Changing a minibinder against kinesin light chain from Rotaria sordida

Target sequence: MFMGFAYRNQYDTDHALESLEQALWMKKKYASDDVQSIATILEGLAIIYGDKGNYHNALQHALECLIIREKCLPQNHIDIGTNFNLIADCYANIENRNMAVEYHRRALAVFKQIQSIEDPLIDISEKNIHHHRKHIHAWFLHGRKCMHRLKKRLFSS

Starting binder sequence: MATRRELQALARELSRRFDAFERAAQASLRDGSGSLTRREIDREMRLISIEMRILEDQVDELERQ

Here is the predicted structure of the unmutated complex.
């Protein structure tokens, strides 16, 4: 039942925040030249701070993540577009509508260059719903295998 | 640097979170009775993927020692 997931969301986000802060600290201390992993951790922190309603910290981490990604990725990379949307959502929640609109426009410009992605509202068609379900099921199958392998590595002598 | 015991604890928590998310997402996809939207499902998938990657990197580092 989804009820249990909803009741534990804040508790789970506190644990996720602690994990990501520790990972960021370790990466910056031991592997500071691995800027792509640092960007990934910063994105996770931005998502978690946003979930907690701490939109100023979410924005700070999302902006730092964007700086790294713009240096490492092509301008039309989907991760840059999702980073723009994350920043825009943060600004909207801080009630800075001008910046929210600006960053949503930048995200849209990136996604338009990808061209093959249909508008989600147009994609309410049965075919797009079916493809989304298949993607989610494939993700769960892959993720379960990854978790199993990680557990074997950690819990086997 | 994370110890094996610390990584074992992280793996248990991530596994529990993965299983709970799978149940919630399946309920929403099966008949719409769940409360997770498409956007919420995609966001949680991305966050769990990030945490799995971080855990895998830490296990790789542990094994190099």
């Amino acid at each position: 039942m989804f009820m249990g997931f909803a009741y534990r969301n804040q508790y789970d986000t506190d644990h996720a925040l602690e994990s990501l802060e520790q990972a960021l600290w370790m990466k910056k201390k031991y592997a500071s030249d691995d800027v792509q992993s640092i960007a990934t951790i910063l994105e996770g922190l931005a998502i978690i701070y946003g979930d907690k309603g701490n939109y100023h910290n979410a924005l700070q981490h999302a902006l730092e993540c964007l700086i790294i990604r713009e240096k490492c990725l092509p301008q039309n990379h989907i991760d840059i577009g999702t980073n723009f949307n994350l920043i825009a959502d943060c600004y909207a929640n801080i009630e800075n509508r001008n910046m929210a609109v600006e960053y949503h426009r930048r995200a849209l410009a990136v996604f338009k260059q990808i061209q093959s992605i249909e508008d989600p509202l147009i994609d309410i068609s049965e075919k797009n719903i079916h493809h989304h379900r298949k993607h989610i099921h494939a993700w769960f199958l892959h993720g379960r295998k990854c978790m199993h392998r990680l557990k074997k590595r950690l819990f086997s002598s | 640097m994370a110890t094996r015991r610390e990584l074992q604890a992280l793996a248990r928590e991530l596994s529990r979170r993965f299983d709970a998310f799978e149940r919630a997402a399946q309920a929403s996809l099966r008949d719409g009775s769940g409360s997770l939207t498409r956007r919420e499902i995609d966001r949680e998938m991305r966050l769990i993927s990030i945490e799995m990657r971080i855990l895998e990197d830490q296990v790789d580092e542990l094994e190099r020692q």

All structures and outcomes here came from computational prediction, and none was confirmed by experiment.

Design 1. The starting binder served as the first reference, the best design so far. The change was Ala24→Ser, in helix 1, where alanine lay against target Phe5. In terms of predicted binding, this was neither a gain nor a loss. Serine made no lasting target contact, suggesting that the original touch mattered little. The reference stood.

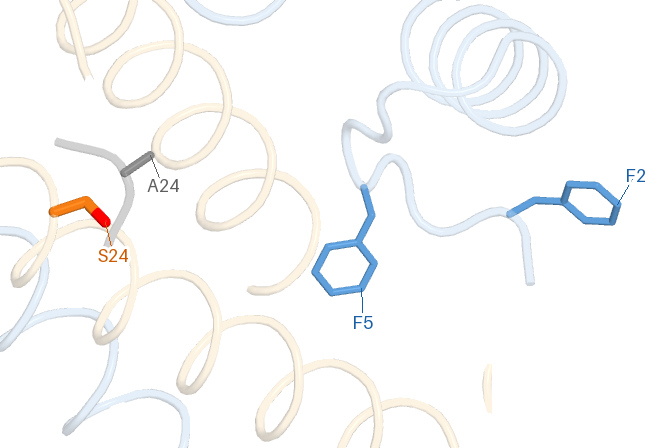
Ala24→Ser near target Phe2 and Phe5, with the old side chain gray, the new one orange and target residues blue. Throughout, dashed lines are the polar contacts of just the one model drawn; only those that persist from model to model count as bonds in the text.

Design 2. Arg17→Lys + Glu51→Ile replaced a helix 1 arginine with no stable target contact and a helix 2 glutamate that grazed target Ala16. Predicted binding strength persisted, so neither change was kept. Lys17 formed a salt bridge with target Asp12, while Ile51 found no regular partner. Exposed charge pairs often add little, because water competes for them.

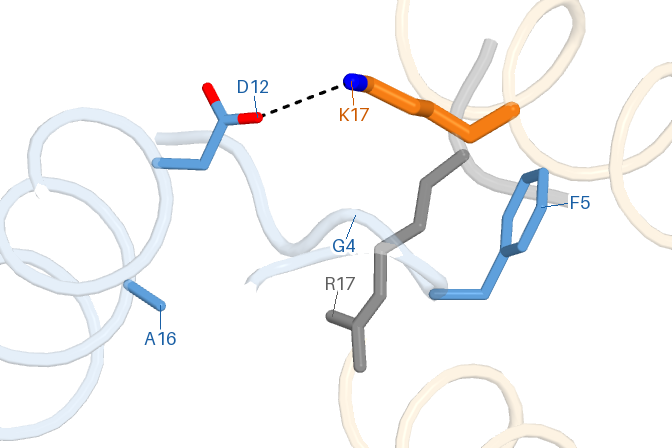
Arg17→Lys with target Gly4, Phe5, Asp12 and Ala16.

Design 3. Asp42→Asn + Leu55→Thr altered helix 2, where aspartate hydrogen-bonded to target His132 and leucine rested on target Leu150. The variant was predicted to bind about as well as the reference, which stayed. Asn42 only brushed His132, but Thr55 still met Leu150, and binder Glu56 gained a salt bridge to target Arg153. The hydrogen bond may have been dispensable, or its loss offset.

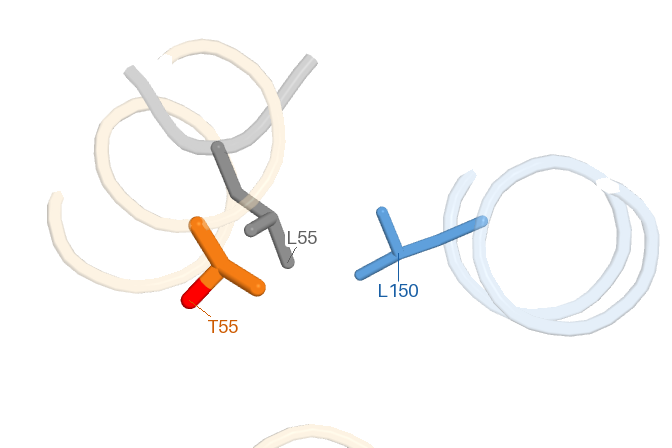
Leu55→Thr beside target Leu150.

Design 4. Asp60→Gly removed a side chain, late in helix 2, that formed a salt bridge with target Arg153. The modelled complex strengthened, and this became the reference. Gly60 hardly reached Arg153. Elsewhere, binder Ala20 and Phe21 settled against target Tyr7, and binder Asp19 paired with target Arg144. The local contacts did not explain the gain, though the distant adjustments may have contributed.

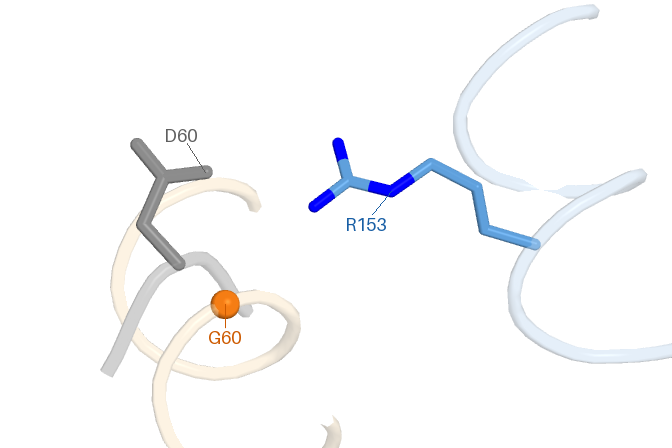
Asp60→Gly beside target Arg153.

Design 5. Leu36→Tyr changed a residue in the loop between the helices, where leucine sat against target Tyr7. It was a predicted loss for binding and was dropped. Tyr36 lay on target Phe5 and Ala6 and hydrogen-bonded to their backbone, but binder Ala20, Phe21 and Glu44 all lost hold of Tyr7. The larger, more polar ring may have drawn this target loop into a less favorable arrangement.

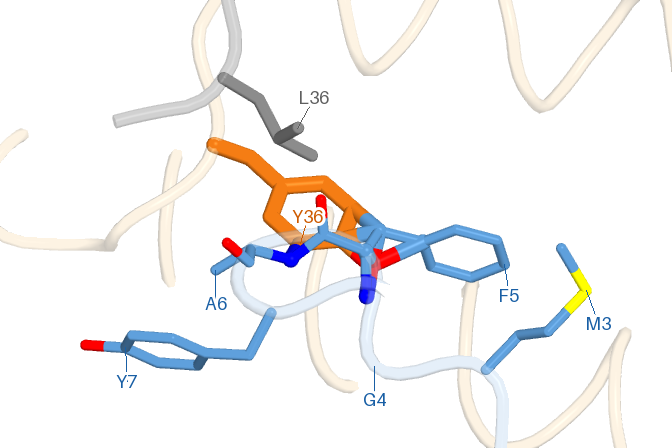
Leu36→Tyr with the target stretch from Met3 to Tyr7.

Design 6. In Leu7→Phe + Ile50→Tyr, the helix 1 leucine had touched target Leu154, and the helix 2 isoleucine target Thr40, Glu43 and Gly44. Per the model, the pair probably impaired recognition severely, and it was discarded. Phe7 kept Leu154 and Tyr50 kept Thr40 and Gly44, but the binder shifted and lost contacts with target Tyr7. Crowding was a plausible cause, though neither ring could be blamed alone.

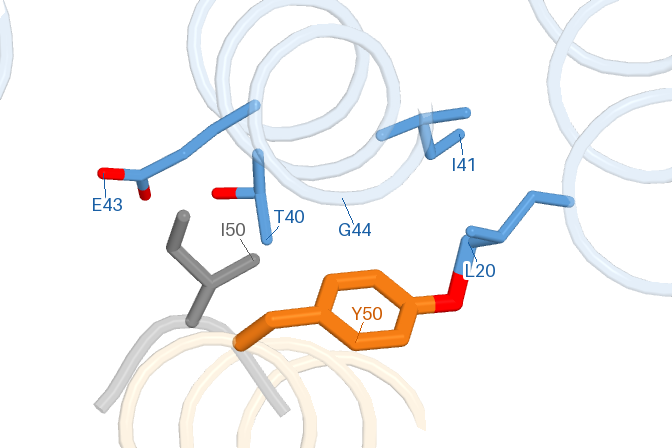
Ile50→Tyr with target Leu20, Thr40, Ile41, Glu43 and Gly44.

Design 7. Ala25→Val enlarged a helix 1 residue resting on target Phe140. In terms of predicted binding, this was an improvement, and it was carried forward. Valine kept the same partner, while binder Glu44 gained contact with target Phe5 and binder Leu29 left target Ile136. The extra methyl groups probably covered the aromatic ring more fully.

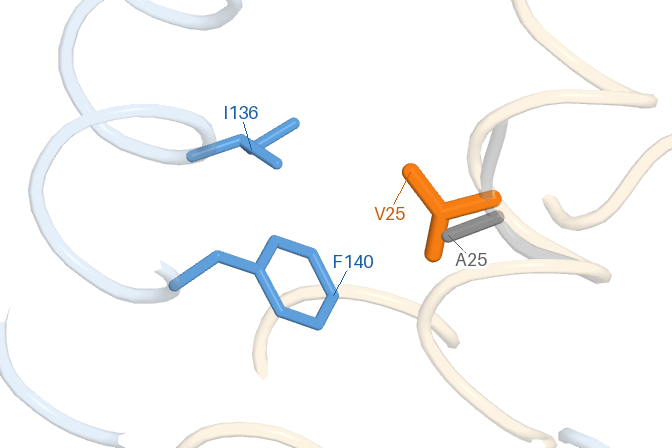
Ala25→Val with target Ile136 and Phe140.

Design 8. Leu29→Phe altered the end of helix 1, where leucine leaned on target Arg133. Predicted binding strength shrank, and the reference was retained. Phe29 reached both Arg133 and target Ile136, while binder Leu47 lost contact with target Gly44. The ring may have nudged the helices, but the contacts gave no clear explanation.

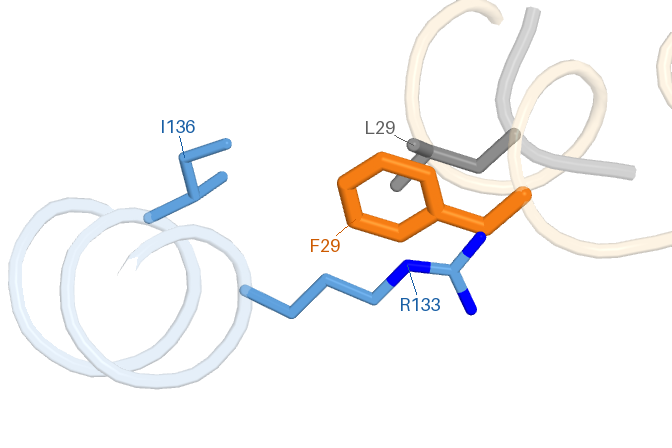
Leu29→Phe with target Arg133 and Ile136.

Design 9. Ser49→Asn replaced a small helix 2 residue that hydrogen-bonded to target Trp139. The variant was predicted to bind far worse and was set aside. Asparagine kept the bond and also pressed against the tryptophan, but the binder moved, losing contacts with target Phe5, Asp12 and His132. Since the bond survived, the likelier problem was too little room for the larger amide.

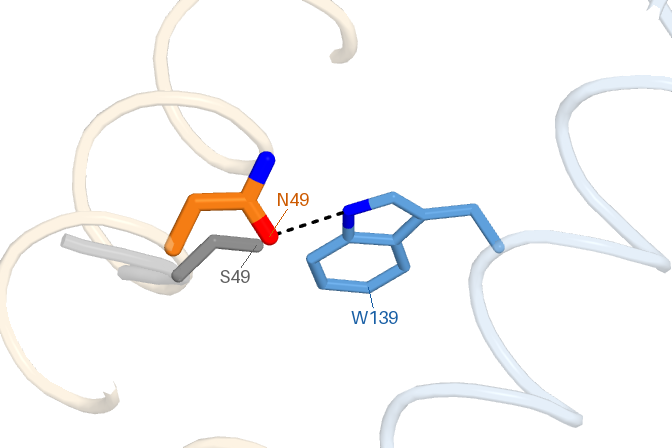
Ser49→Asn beside target Trp139.

Design 10. Glu22→Leu + Asp42→Phe removed an acid from each helix. Glutamate had touched target Phe140 and paired with target Arg144, while aspartate lay against target His132 and hydrogen-bonded to it. The modelled complex weakened sharply, so the reference remained. Leu22 kept only Phe140, Phe42 spread over target His132, His135 and Ile136, and the binder was displaced. Given the tolerance of Asn42 in design 3, the ring's bulk or the missing salt bridge seemed likelier causes than the lost hydrogen bond.

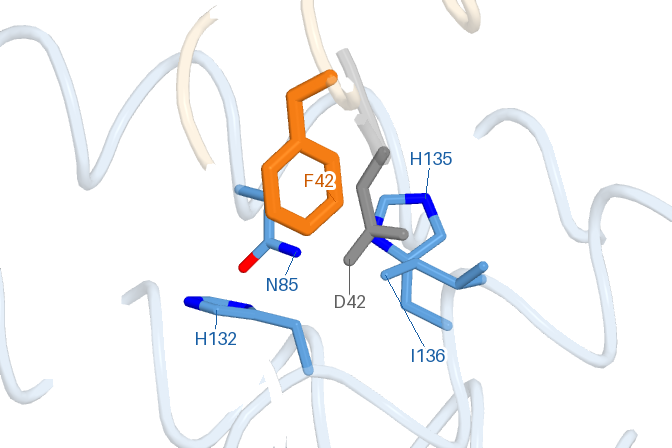
Asp42→Phe with target Asn85, His132, His135 and Ile136.

Design 11. Gln58→Phe + Val59→Ile changed neighbors late in helix 2. Glutamine had no consistent partner, and valine touched target Leu150, Arg153 and Leu154. The pair was a predicted gain for binding and entered the reference. Phe58 lay across target Gln22, Ala23 and Met26, Ile59 kept valine's partners, and binder Glu56 paired with Arg153. Added nonpolar burial probably helped, although neither change was tested alone.

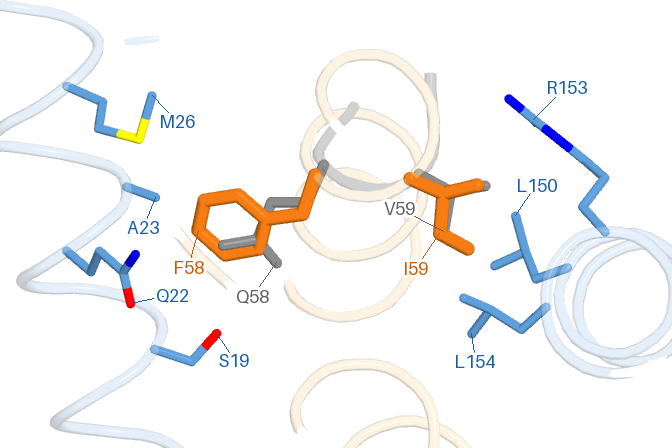
Gln58→Phe + Val59→Ile with target Ser19, Gln22, Ala23, Met26, Leu150, Arg153 and Leu154.

Design 12. In Leu29→Phe + Glu51→Gln, leucine had rested on target Arg133 and hydrogen-bonded to it through its own backbone, while glutamate skimmed target Ala16 and Leu20. Per the model, recognition probably stayed intact, and the reference was unchanged. Phe29 touched Arg133 without the hydrogen bond, and Gln51 remained marginal. The penalty of design 8 did not recur, perhaps because of the newer reference or the accompanying change.

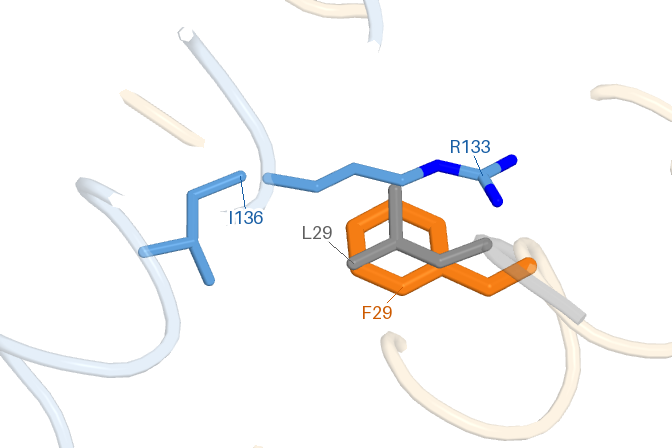
Leu29→Phe in design 12, with target Arg133 and Ile136.

Design 13. Leu29→Phe + Gly60→Asn replaced the same leucine on target Arg133, along with the glycine that scarcely reached target Arg153. In terms of predicted binding, this was neither a step forward nor a step back, and it was not adopted. Phe29 again lacked the backbone bond, while Asn60 hydrogen-bonded to Arg153. As in design 4, a polar link from position 60 brought no evident benefit, though opposing effects could have cancelled here.

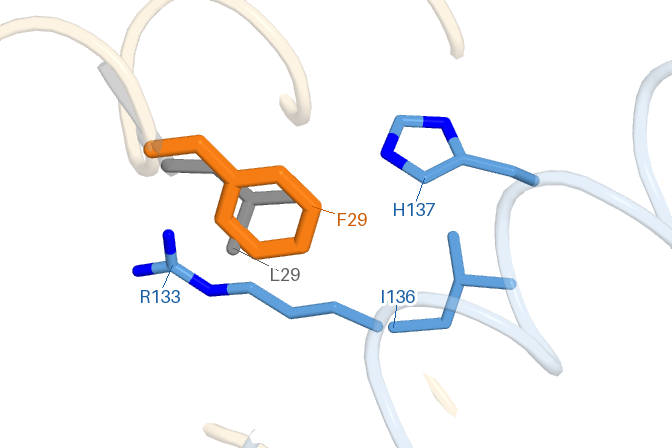
Leu29→Phe in design 13, with target Arg133, Ile136 and His137.

Design 14. Ala2→Pro altered the binder's N-terminal segment, where alanine lightly touched target Gln22. Predicted binding strength held steady, and alanine was retained. Proline sat more firmly on Gln22, and binder Met1 reached target Met26. Contacts from a presumably mobile chain end seemed to be worth little.

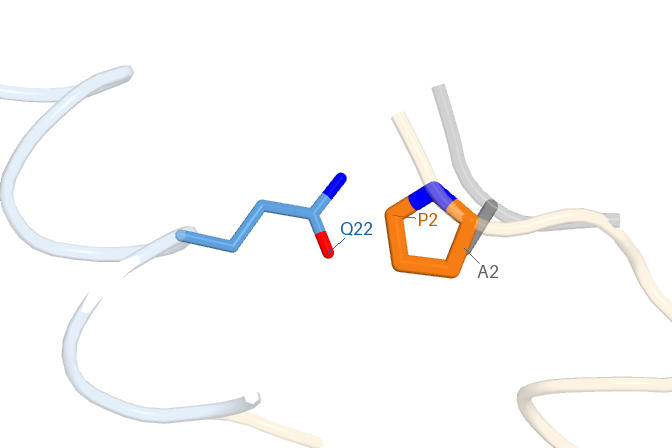
Ala2→Pro beside target Gln22.

Design 15. Glu44→Arg reversed a charge in helix 2. Glutamate had touched target Phe5, hydrogen-bonded to target Tyr7 and paired with target Arg8, but lay near the like-charged target Asp51. The variant was predicted to bind about equally well, leaving the reference in place. Arginine formed a salt bridge with Asp51 instead, and binder Ala20 and Phe21 lost Tyr7. Relief of repulsion and the new pairing may have balanced the losses.

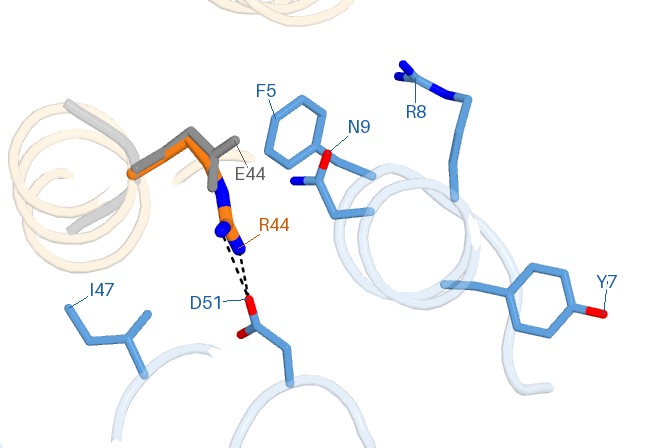
Glu44→Arg with target Phe5, Tyr7, Arg8, Asn9, Ile47 and Asp51.

Design 16. Glu51→Pro + Glu56→His replaced helix 2 glutamates. The first grazed target Ala16 and Leu20, and the second touched target Leu150 and paired with target Arg153. The modelled complex weakened greatly, and both changes were dropped. Pro51 had no lasting contact, His56 kept only Leu150, and the binder shifted. Isoleucine and glutamine had been tolerated at position 51 in earlier pairs, so helix distortion by proline was a likely cause, although the lost salt bridge could have contributed.

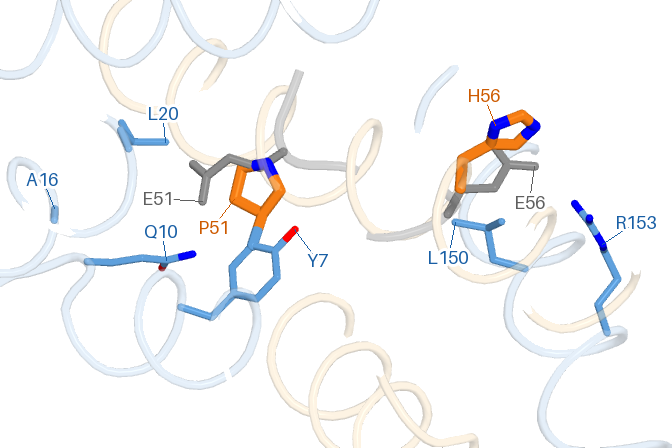
Glu51→Pro + Glu56→His with target Tyr7, Gln10, Ala16, Leu20, Leu150 and Arg153.

Design 17. Leu14→Val shortened a helix 1 side chain lying against target Met147. It was a predicted loss for binding and was not kept. Valine still reached Met147, while binder Phe58 lost target Gln22 and binder Met52 gained target Cys146. The shorter, β-branched residue probably filled the space less well and suited the helix less.

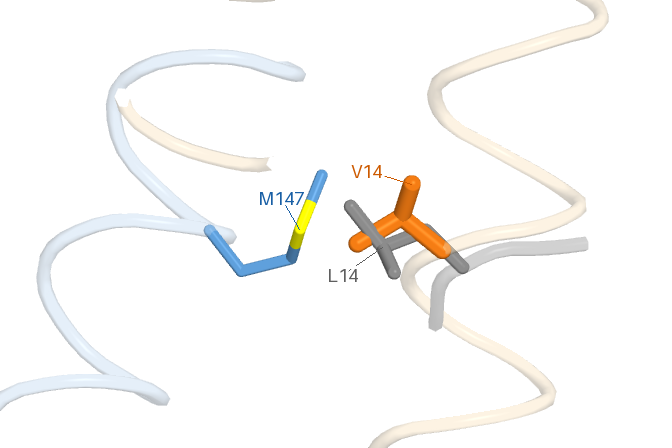
Leu14→Val beside target Met147.

The best design overall was design 11, carrying Asp60→Gly + Ala25→Val + Gln58→Phe + Val59→Ile. It was predicted to bind far better than the starting binder, with a confidently modelled interface.

Final binder sequence: MATRRELQALARELSRRFDAFERAVQASLRDGSGSLTRREIDREMRLISIEMRILEDFIGELERQ

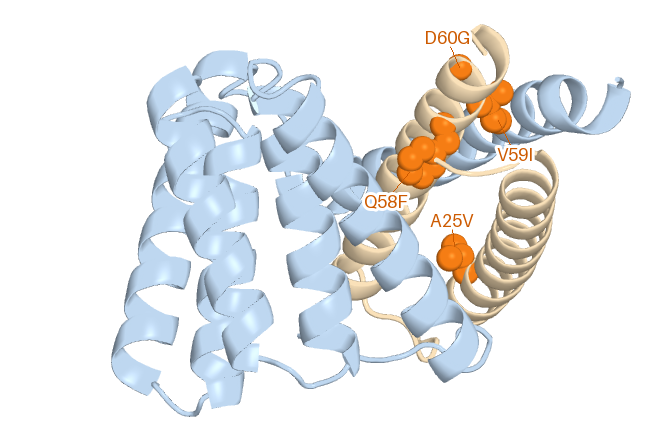
The whole final complex, with the target pale blue, the binder pale orange and the side chains that differ from the start as orange spheres.

The predictions favored nonpolar coverage of the target helix bearing Trp139, Phe140, Met147, Leu150 and Leu154. On the binder, that meant valine over alanine at 25, leucine over valine at 14, and isoleucine at 59 together with phenylalanine at 58, whose ring reached target Gln22, Ala23 and Met26. Binder Phe18, Phe21, Met45, Ile48 and Met52 also lined this interface but were never varied.

Among polar positions, the predictions favored a small serine at binder position 49, facing target Trp139. Binder Glu22 and Glu56, paired with target Arg144 and Arg153, seemed prudent to keep, though neither was changed alone. Glycine outperformed aspartate at 60, while positions 2, 24 and 44 accepted the changes tried.

The predictions disfavored tyrosine at binder position 36 and asparagine at 49, and gave no reason to use phenylalanine at 29. Aromatic rings at 7, 42 and 50 and proline at 51 appeared only in pairs that fared much worse, so each remained suspect. Throughout, an extra contact was no guarantee of stronger predicted binding, and the largest losses all came with a shift of the binder on the target.